# Fitting a nanobody to a DUF1499 domain-containing protein

How do you cover a greasy patch when charged groups crowd its edges? That is the problem at this site on a DUF1499 domain-containing protein from a Gemmatimonadota bacterium, where a helix and a strand present tryptophan, valine and methionine among aspartates and arginines. Every structure and binding outcome here is computed, and none comes from measurement.

Target sequence: MTLWSALTKGAVTTAPSSDDPDLCGRTYTIPFGDVWDAVVRLTAGGLRGWKMIRWDDDTGLVEAEVHGRMLNLTSDISVSVTLDVNAQTRVDLAARKRGRWGDLGANRRRVRRFVRELDRQLNASEDQILRTGRMGSAA

Starting nanobody (VHH, 113 residues): QVQLQESGGGLVQAGGSLRLSCAASGNTSLIKSMGWYRQAPGKEREFVAAILANGFTAYADSVKGRFTISRDNAKNTVYLQMNSLKPEDTAVYYCASSRLEYWGQGTQVTVSS

In silico complex, binder last:
């Protein structure tokens, strides 16, 4: 993420093809049900400032509000758990700051922290986290 | 269609306990996971706890260690055991399904100091 993007953009999304290693999301060899359970638990509690709004078992989607320490750094964050074309469990996030101004990189840091904590909750080994993105897919 | 009916609310002193019940009726095969929300006067409705299809549970930080969600599949009933109650737990408690597609009328919990 460039500094200019941090100052002017209030939205981030993850994708397996992202050039930003913090915005690649995760592809796990861990079963969908275990990953889904961990995502719901983590979104409901255990992360400072996160408030789960709803969970949707049918689409694998959780919606949350995330509040910063300072006023007006509130974002809406969705977490998606799906199966990819290889039947591996994919986790992606989309975060959008409320208001007109950029988030000063807050949503990128929130995505990174979520993914790191998700790995911990799953006790995921390096073998269970598939490499994605341009550098990862070249391997 | 599914109907959800909460019960077990009431008045309790701080430090006390209550057990809420949520009985599901109708086409209950449509309900895989259930949760509890609460709404205090002048505040937005907030998530409290959920129990997922495989029995996995999730809790809001404000209730962890004090509240326990459980399910009796034979009775199509979900419970919320609330221990160590505090005045800030005073709210109307709603049981709800995934996506908030179904929820009940609520049961009042009042915790006096």
């Amino acid at each position: 993420m460039t500094l200019w993007s941090a100052l002017t953009k209030g939205a981030v999304t993850t994708a397996p093809s992202s050039d930003d290693p913090d915005l690649c999301g995760r592809t796990y060899t861990i079963p969908f049900g275990d990953v889904w359970d961990a995502v719901v638990r983590l979104t409901a509690g255990g992360l400072r400032g996160w408030k789960m709004i709803r969970w949707d078992d049918d689409t694998g989607l959780v919606e949350a509000e995330v509040h910063g320490r300072m006023l007006n750094l509130t974002s809406d964050i969705s977490v998606s758990v799906t199966l990819d074309v290889n039947a591996q469990t994919r986790v992606d996030l989309a975060a959008r700051k409320r208001g007109r101004w950029g988030d000063l990189g807050a949503n990128r840091r929130r995505v990174r922290r979520f993914v790191r904590e998700l790995d911990r909750q799953l006790n995921a080994s390096e073998d269970q986290i598939l490499r994605t993105g341009r550098m990862g897919s070249a391997a | 269609q599914v109907q959800l009916q909460e019960s077990g609310g009431g008045l309790v002193q701080a430090g006390g306990s209550l057990r809420l019940s949520c009985a599901a009726s109708g086409n209950t095969s449509l309900i895989k996971s259930m949760g509890w929300y609460r709404q205090a006067p002048g505040k937005e409705r907030e998530f409290v706890a959920a129990i997922l299809a495989n029995g996995f549970t999730a809790y809001a930080d404000s209730v962890k260690g004090r509240f326990t969600i459980s399910r009796d599949n034979a009775k199509n009933t979900v419970y919320l055991q609330m221990n160590s109650l505090k005045p800030e737990d005073t709210a109307v408690y709603y049981c709800a399904s995934s996506r908030l597609e179904y929820w009940g009328q609520g049961t009042q919990v009042t915790v006096s100091s």

Numbering is sequential along each chain, with no antibody scheme applied. Each round mutates the baseline, meaning the best binder so far, and is judged against it.

## Round 1: S33P

Binder Ser33, in CDR1, lies against target Trp55 and hydrogen-bonds to it and to target Asp57. S33P is predicted to be strongly unfavorable for binding. No reliable binding pose emerges. Proline removes the hydroxyl and constrains the backbone, and either could be responsible.

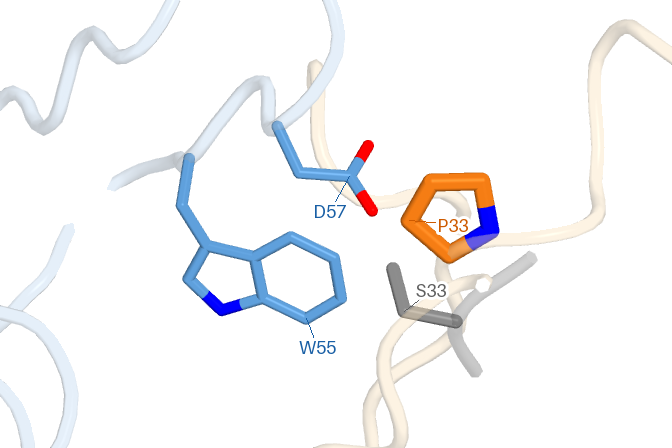
S33P near target Trp55 and Asp57, with the old side chain gray, the new one orange and target residues blue. Each close-up shows one of several predicted models, with close polar atoms joined by dashes; the text goes by what most predictions agree on, which may be fewer bonds.

## Round 2: G35N

Binder Gly35, in CDR1, only grazes target Trp55. Following G35N, the modelled complex is much less stable. The variant cannot be placed with confidence, possibly because asparagine needs room that the tryptophan and its neighbors already occupy.

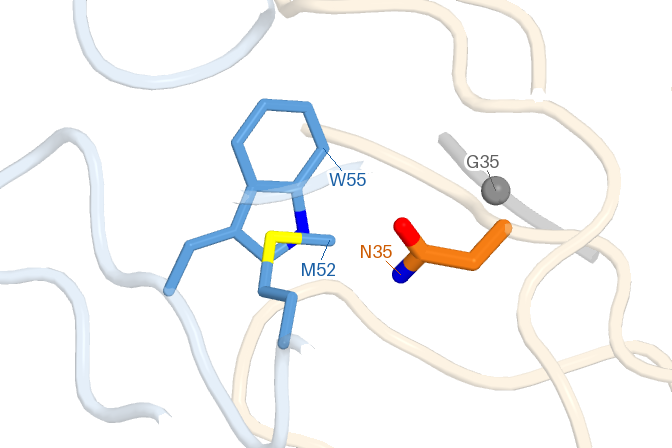
G35N with target Met52 and Trp55.

## Round 3: R99G

Binder Arg99, in CDR3, forms salt bridges with target Asp56 and Asp58 and pairs its backbone with that of target Trp55. The R99G variant is predicted to bind more tightly than the baseline, and replaces it.

Gly99 keeps the backbone pairing and adds a backbone hydrogen bond to target Arg54. Binder Leu100 now rests on that arginine too, while binder Ser33 loses its packing against target Trp55. Glycine's flexibility may let the loop settle along the target strand, outweighing the lost salt bridges.

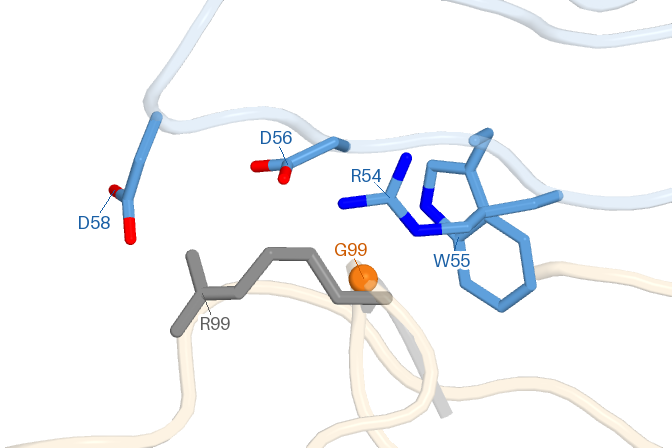
R99G with target Arg54, Trp55, Asp56 and Asp58.

## Round 4: S33D+N54P

Binder Ser33 hydrogen-bonds to target Trp55 and Asp57, and binder Asn54, in CDR2, to target Asp37. S33D+N54P is expected to make the nanobody bind far worse.

Asp33 still bonds to the tryptophan but puts negative charge beside target Asp57, and Pro54 finds no lasting contact. Repulsion and the lost bond to target Asp37 are both plausible causes, which this pair cannot separate.

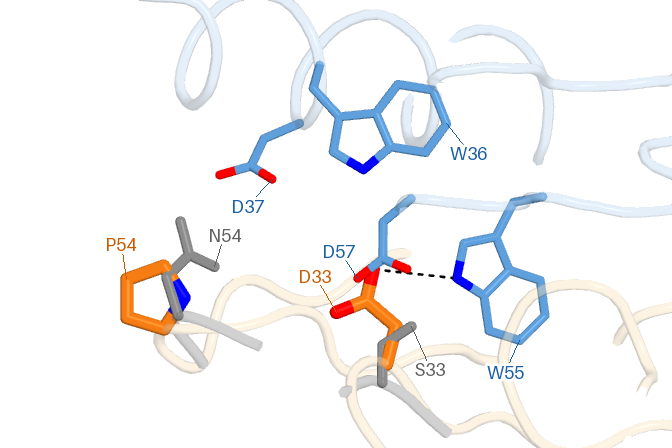
S33D+N54P with target Trp36, Asp37, Trp55 and Asp57.

## Round 5: G99Y

Binder Gly99 uses its backbone to bond with target Arg54 and Trp55. G99Y is computed to be highly unfavorable for binding. Tyrosine keeps the pairing with target Trp55 and leans on target Arg54 and Asp56, but the hydrogen bond to the arginine disappears. The added surface apparently does not repay the loss of glycine's freedom.

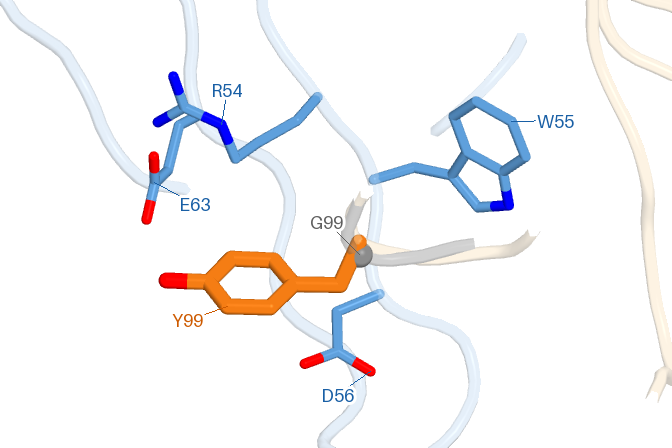
G99Y with target Arg54, Trp55, Asp56 and Glu63.

## Round 6: G99E

The same binder glycine, bonded to target Arg54 and Trp55, now becomes glutamate. Following G99E, the predicted complex is far less stable.

Glu99 loses the bond to target Arg54 and sits near the like charge of target Asp56. Farther away, binder Ala58 loses contact with the target helix. Repulsion probably contributes, but since arginine and tyrosine also trail glycine, a large side chain may itself be a burden here.

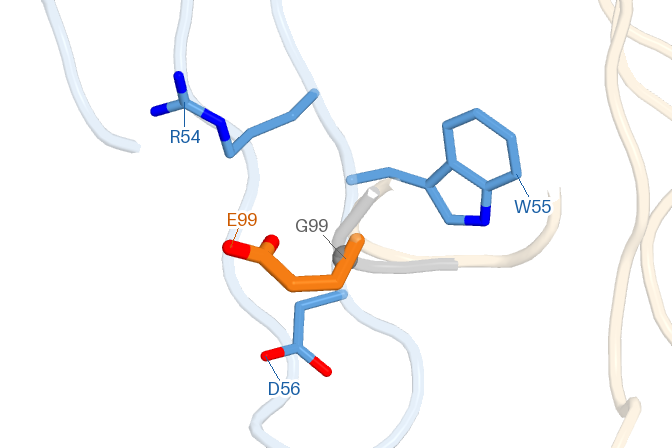
G99E with target Arg54, Trp55 and Asp56.

## Round 7: L52T+S97T

Binder Leu52, in CDR2, covers target Asp37 and Val40, while binder Ser97, in CDR3, just brushes target Trp55. The L52T+S97T variant is predicted to bind much less tightly than the baseline.

Thr52 gains a hydrogen bond to target Asp37 but no longer reaches target Val40. Thr97 remains marginal, and binder Gly99 loses its bond to target Arg54. Reduced hydrophobic cover is a reasonable suspect, though neither mutation is tested alone.

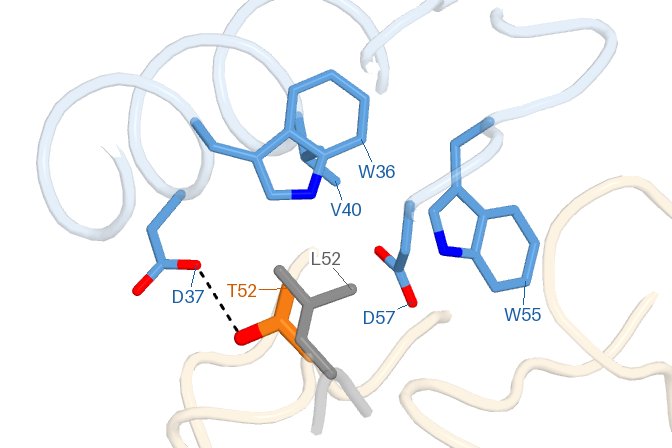
L52T with target Trp36, Asp37, Val40, Trp55 and Asp57.

## Round 8: S33V

Valine replaces binder Ser33, the hydrogen-bond partner of target Trp55 and Asp57. In the prediction, S33V makes the nanobody bind much worse. No trustworthy pose is found. Taken with the proline and aspartate variants, this suggests that the position suits a small, uncharged hydrogen-bond donor.

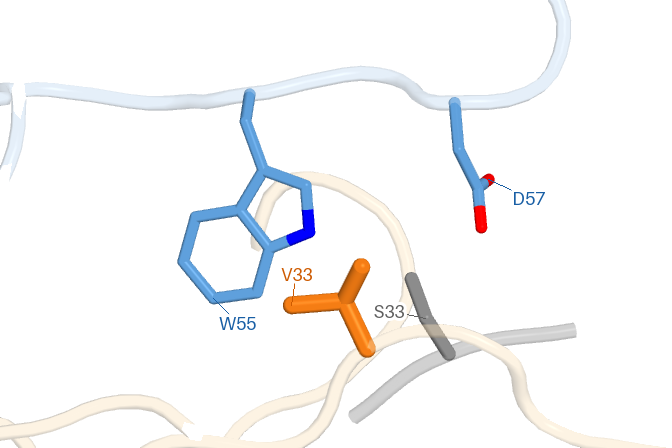
S33V with target Trp55 and Asp57.

## Round 9: A50P+S98R

Binder Ala50, in CDR2, touches target Trp55. Binder Ser98, in CDR3, hydrogen-bonds to the target backbone at Trp55 and Asp57, and to that aspartate's side chain. A50P+S98R is predicted to be very unfavorable for binding.

Pro50 still meets the tryptophan, but Arg98 makes no consistent contact despite the nearby acids. Losing the serine's bonds could explain this, as could proline distorting a binder strand.

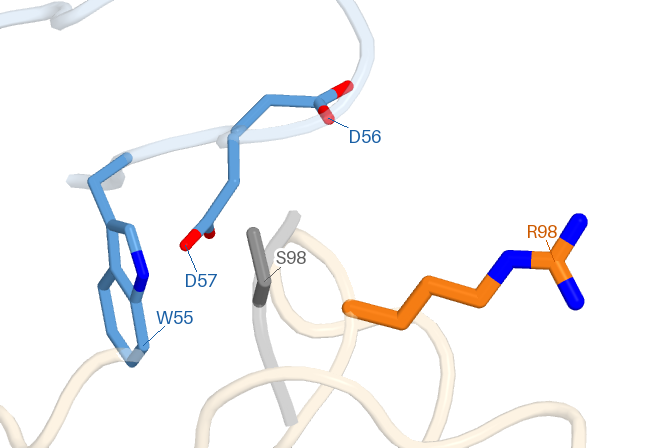
S98R with target Trp55, Asp56 and Asp57.

## Round 10: A50E

Binder Ala50 offers only a methyl group to target Trp55. Following A50E, the computed complex is much less stable. The pose is too uncertain to read contacts from, but a longer, charged side chain probably fits poorly in this largely nonpolar spot.

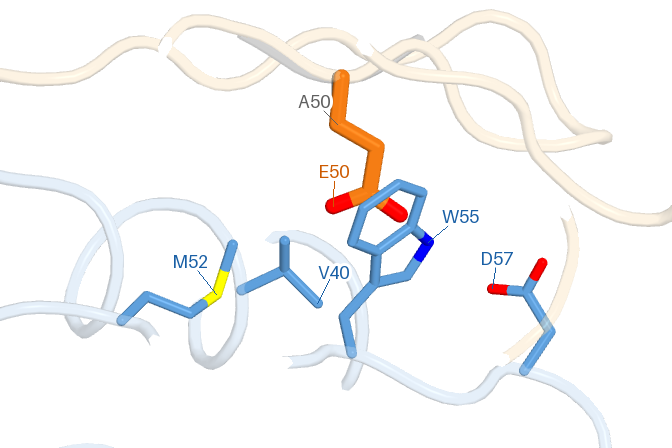
A50E, laid onto the earlier design's pose, with target Val40, Met52, Trp55 and Asp57.

## Round 11: G35A

This mutation adds a methyl to binder Gly35, which scarcely reaches target Trp55. The G35A variant is expected to bind far less tightly than the baseline.

Ala35 now presses on the tryptophan, but binder Phe47 and Ala50 lose contact with it, and binder Ser33 trades its hydrogen bond there for packing. The methyl seems to nudge the ring out of its seat, consistent with the asparagine result.

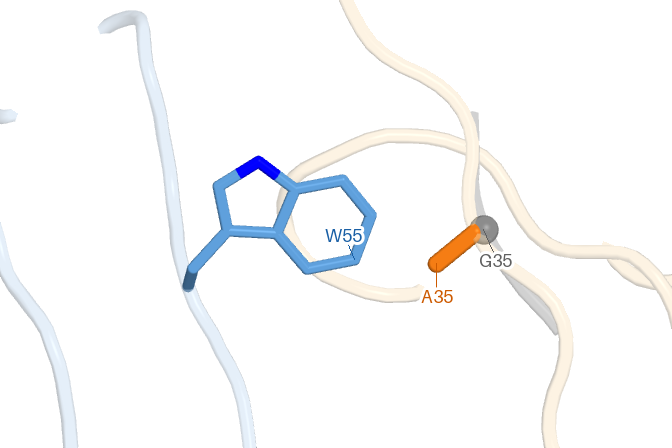
G35A with target Trp55.

## Round 12: A58D

Binder Ala58, in CDR2, sits against Val40 and Arg41 of the target helix. A58D is predicted to make the nanobody bind far worse. The variant has no dependable pose. Burying a carboxylate against valine may cost more than any attraction to the arginine returns.

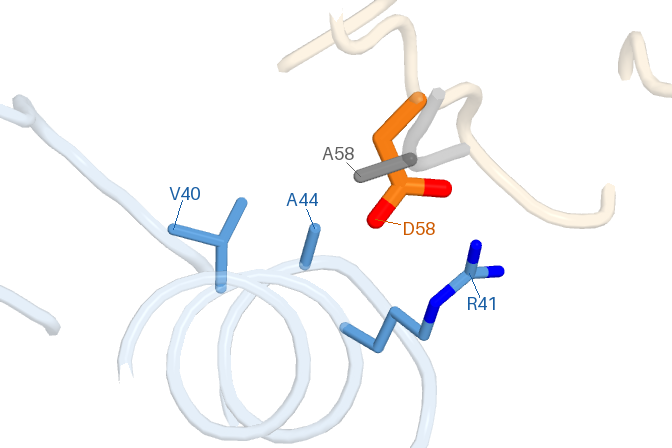
A58D with target Val40, Arg41 and Ala44.

## Round 13: F56L+L100F

Binder Phe56, in CDR2, contacts target Asp37 and Arg41, and binder Leu100, in CDR3, contacts target Arg54. F56L+L100F is modelled as strongly unfavorable for binding.

Leu56 reaches only target Asp37. Phe100 stays on target Arg54, but binder Gly99 loses its bond to that residue, and binder Ala58 leaves target Val40. The new ring might shift CDR3, although either mutation could be at fault.

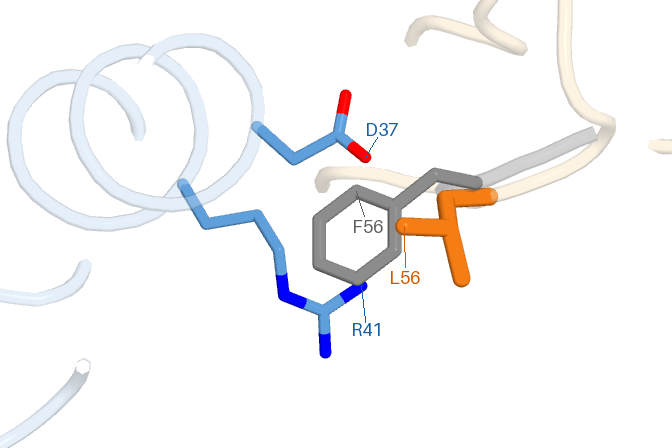
F56L with target Asp37 and Arg41.

## Round 14: L52F

Binder Leu52 lies across target Asp37 and Val40. Following L52F, the complex is predicted to be less stable.

Phe52 keeps target Val40 and reaches target Trp55 and Asp57. Meanwhile binder Ala58 loses its helix contacts, and binder Thr57 loses a backbone hydrogen bond to target Arg41. The larger ring probably props that part of CDR2 away from the helix.

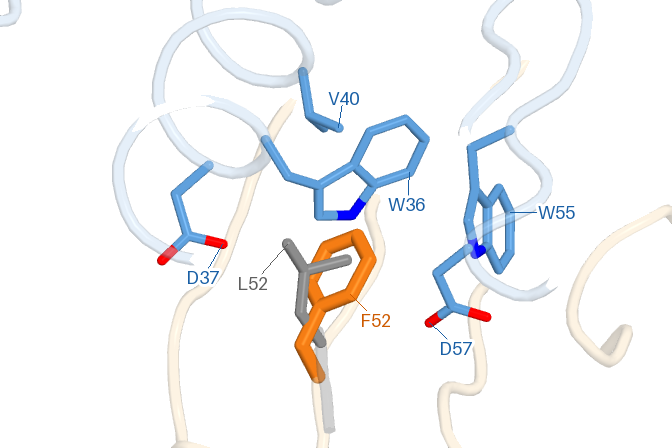
L52F with target Trp36, Asp37, Val40, Trp55 and Asp57.

## Round 15: K32R

Binder Lys32, in CDR1, forms a salt bridge with target Asp58. The K32R variant is computed to bind about as tightly as the baseline, so lysine stays. Arginine makes the same bridge, suggesting that either positive group serves.

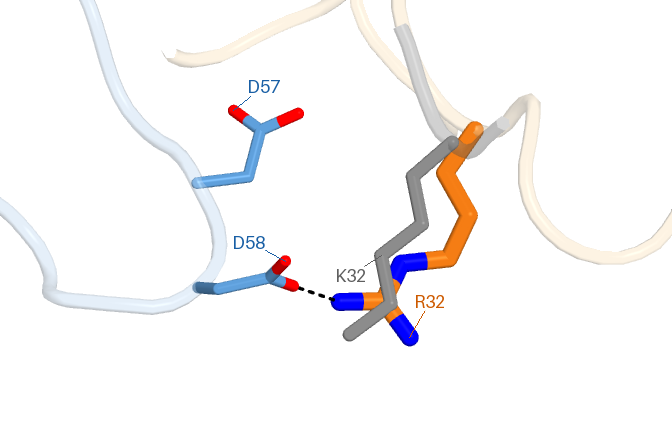
K32R with target Asp57 and Asp58.

## Round 16: N54S

Binder Asn54 hydrogen-bonds to target Asp37. N54S is predicted to make the nanobody bind better, and it joins R99G in the baseline. Serine bonds to the same partner, so the contacts do not explain the gain. A shorter side chain may simply be easier to hold in place.

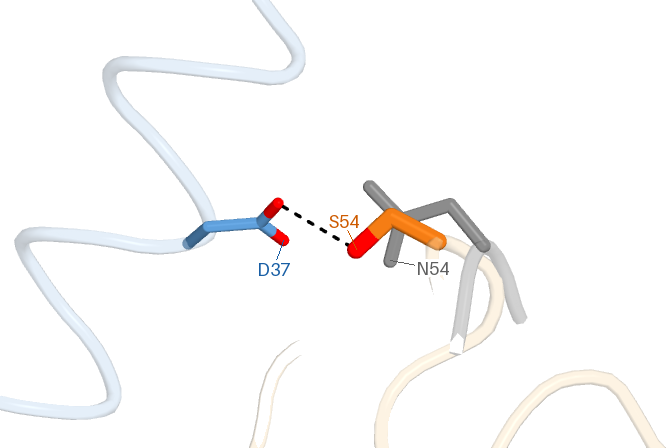
N54S with target Asp37.

## Round 17: M34L+F56A

Binder Met34, in CDR1, has only glancing contact with target Trp55, while binder Phe56 rests on target Asp37 and Arg41. M34L+F56A is computed to be favorable for binding, and both mutations enter the baseline.

Leu34 remains peripheral, Ala56 touches only target Asp37, and binder Tyr37 gains packing against target Ile53. The aromatic ring at binder position 56 appears dispensable, but the benefit could come from trimming it, from internal repacking around Leu34, or from both.

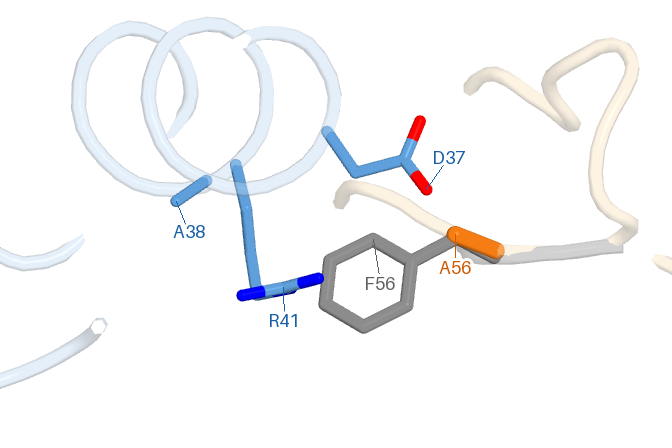
F56A with target Asp37, Ala38 and Arg41.

## Round 18: S98L

Binder Ser98 nestles against target Trp55 and Asp57 and hydrogen-bonds to each. Following S98L, the modelled complex is less stable. Leucine only skims target Trp55 and Asp58, and binder Leu100 loses target Arg54. As with arginine, a larger side chain seems unable to replace the closely fitted hydroxyl.

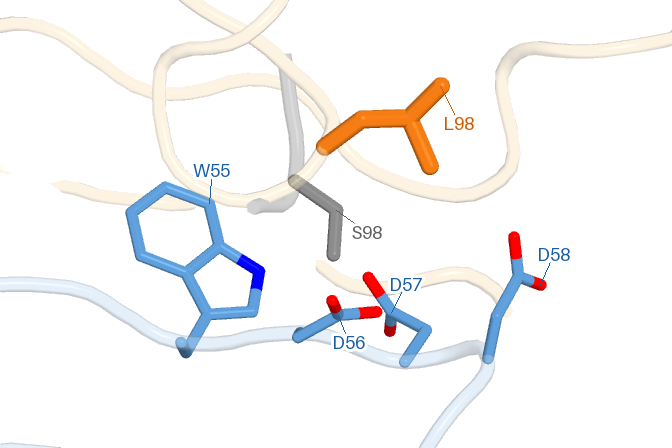
S98L with target Trp55, Asp56, Asp57 and Asp58.

## What this target wants from a binder

The best design is the round 17 baseline, M34L+N54S+F56A+R99G. It is predicted to bind far better than the starting nanobody, and its interface is modelled with confidence.

Final sequence: QVQLQESGGGLVQAGGSLRLSCAASGNTSLIKSLGWYRQAPGKEREFVAAILASGATAYADSVKGRFTISRDNAKNTVYLQMNSLKPEDTAVYYCASSGLEYWGQGTQVTVSS

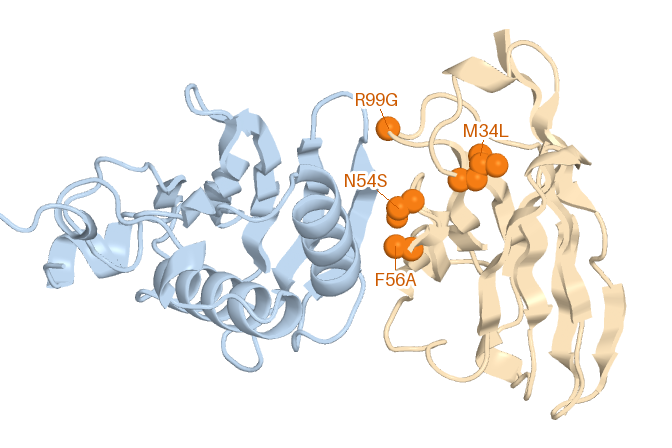
The whole final complex, with the target pale blue, the binder pale orange and side chains that differ from the start as orange spheres.

The predictions favor a close, uncrowded seat for target Trp55. Binder framework residues Tyr37 and Phe47 line it along with Ala50 and Leu52, while Gly35 leaves room. Serines at binder positions 33 and 98 supply hydrogen bonds to target Trp55 and Asp57. Glycine is the preferred residue tried at binder position 99, where the backbone pairs with the target strand, and neighboring Leu100 covers target Arg54.

Against the target helix, the models favor a medium hydrophobic side chain at binder position 52, a small hydrogen-bond donor at 54 and alanine at 58. Alanine at 56 is supported only together with leucine at 34. At the edge, either lysine or arginine at binder position 32 can pair with target Asp58.

The predictions argue against acidic residues at binder positions 33, 50, 58 and 99, and against extra bulk at 35, 52, 98 and 99. Overall, they favor small side chains and a close backbone fit over larger groups that gain a contact while disturbing their neighbors.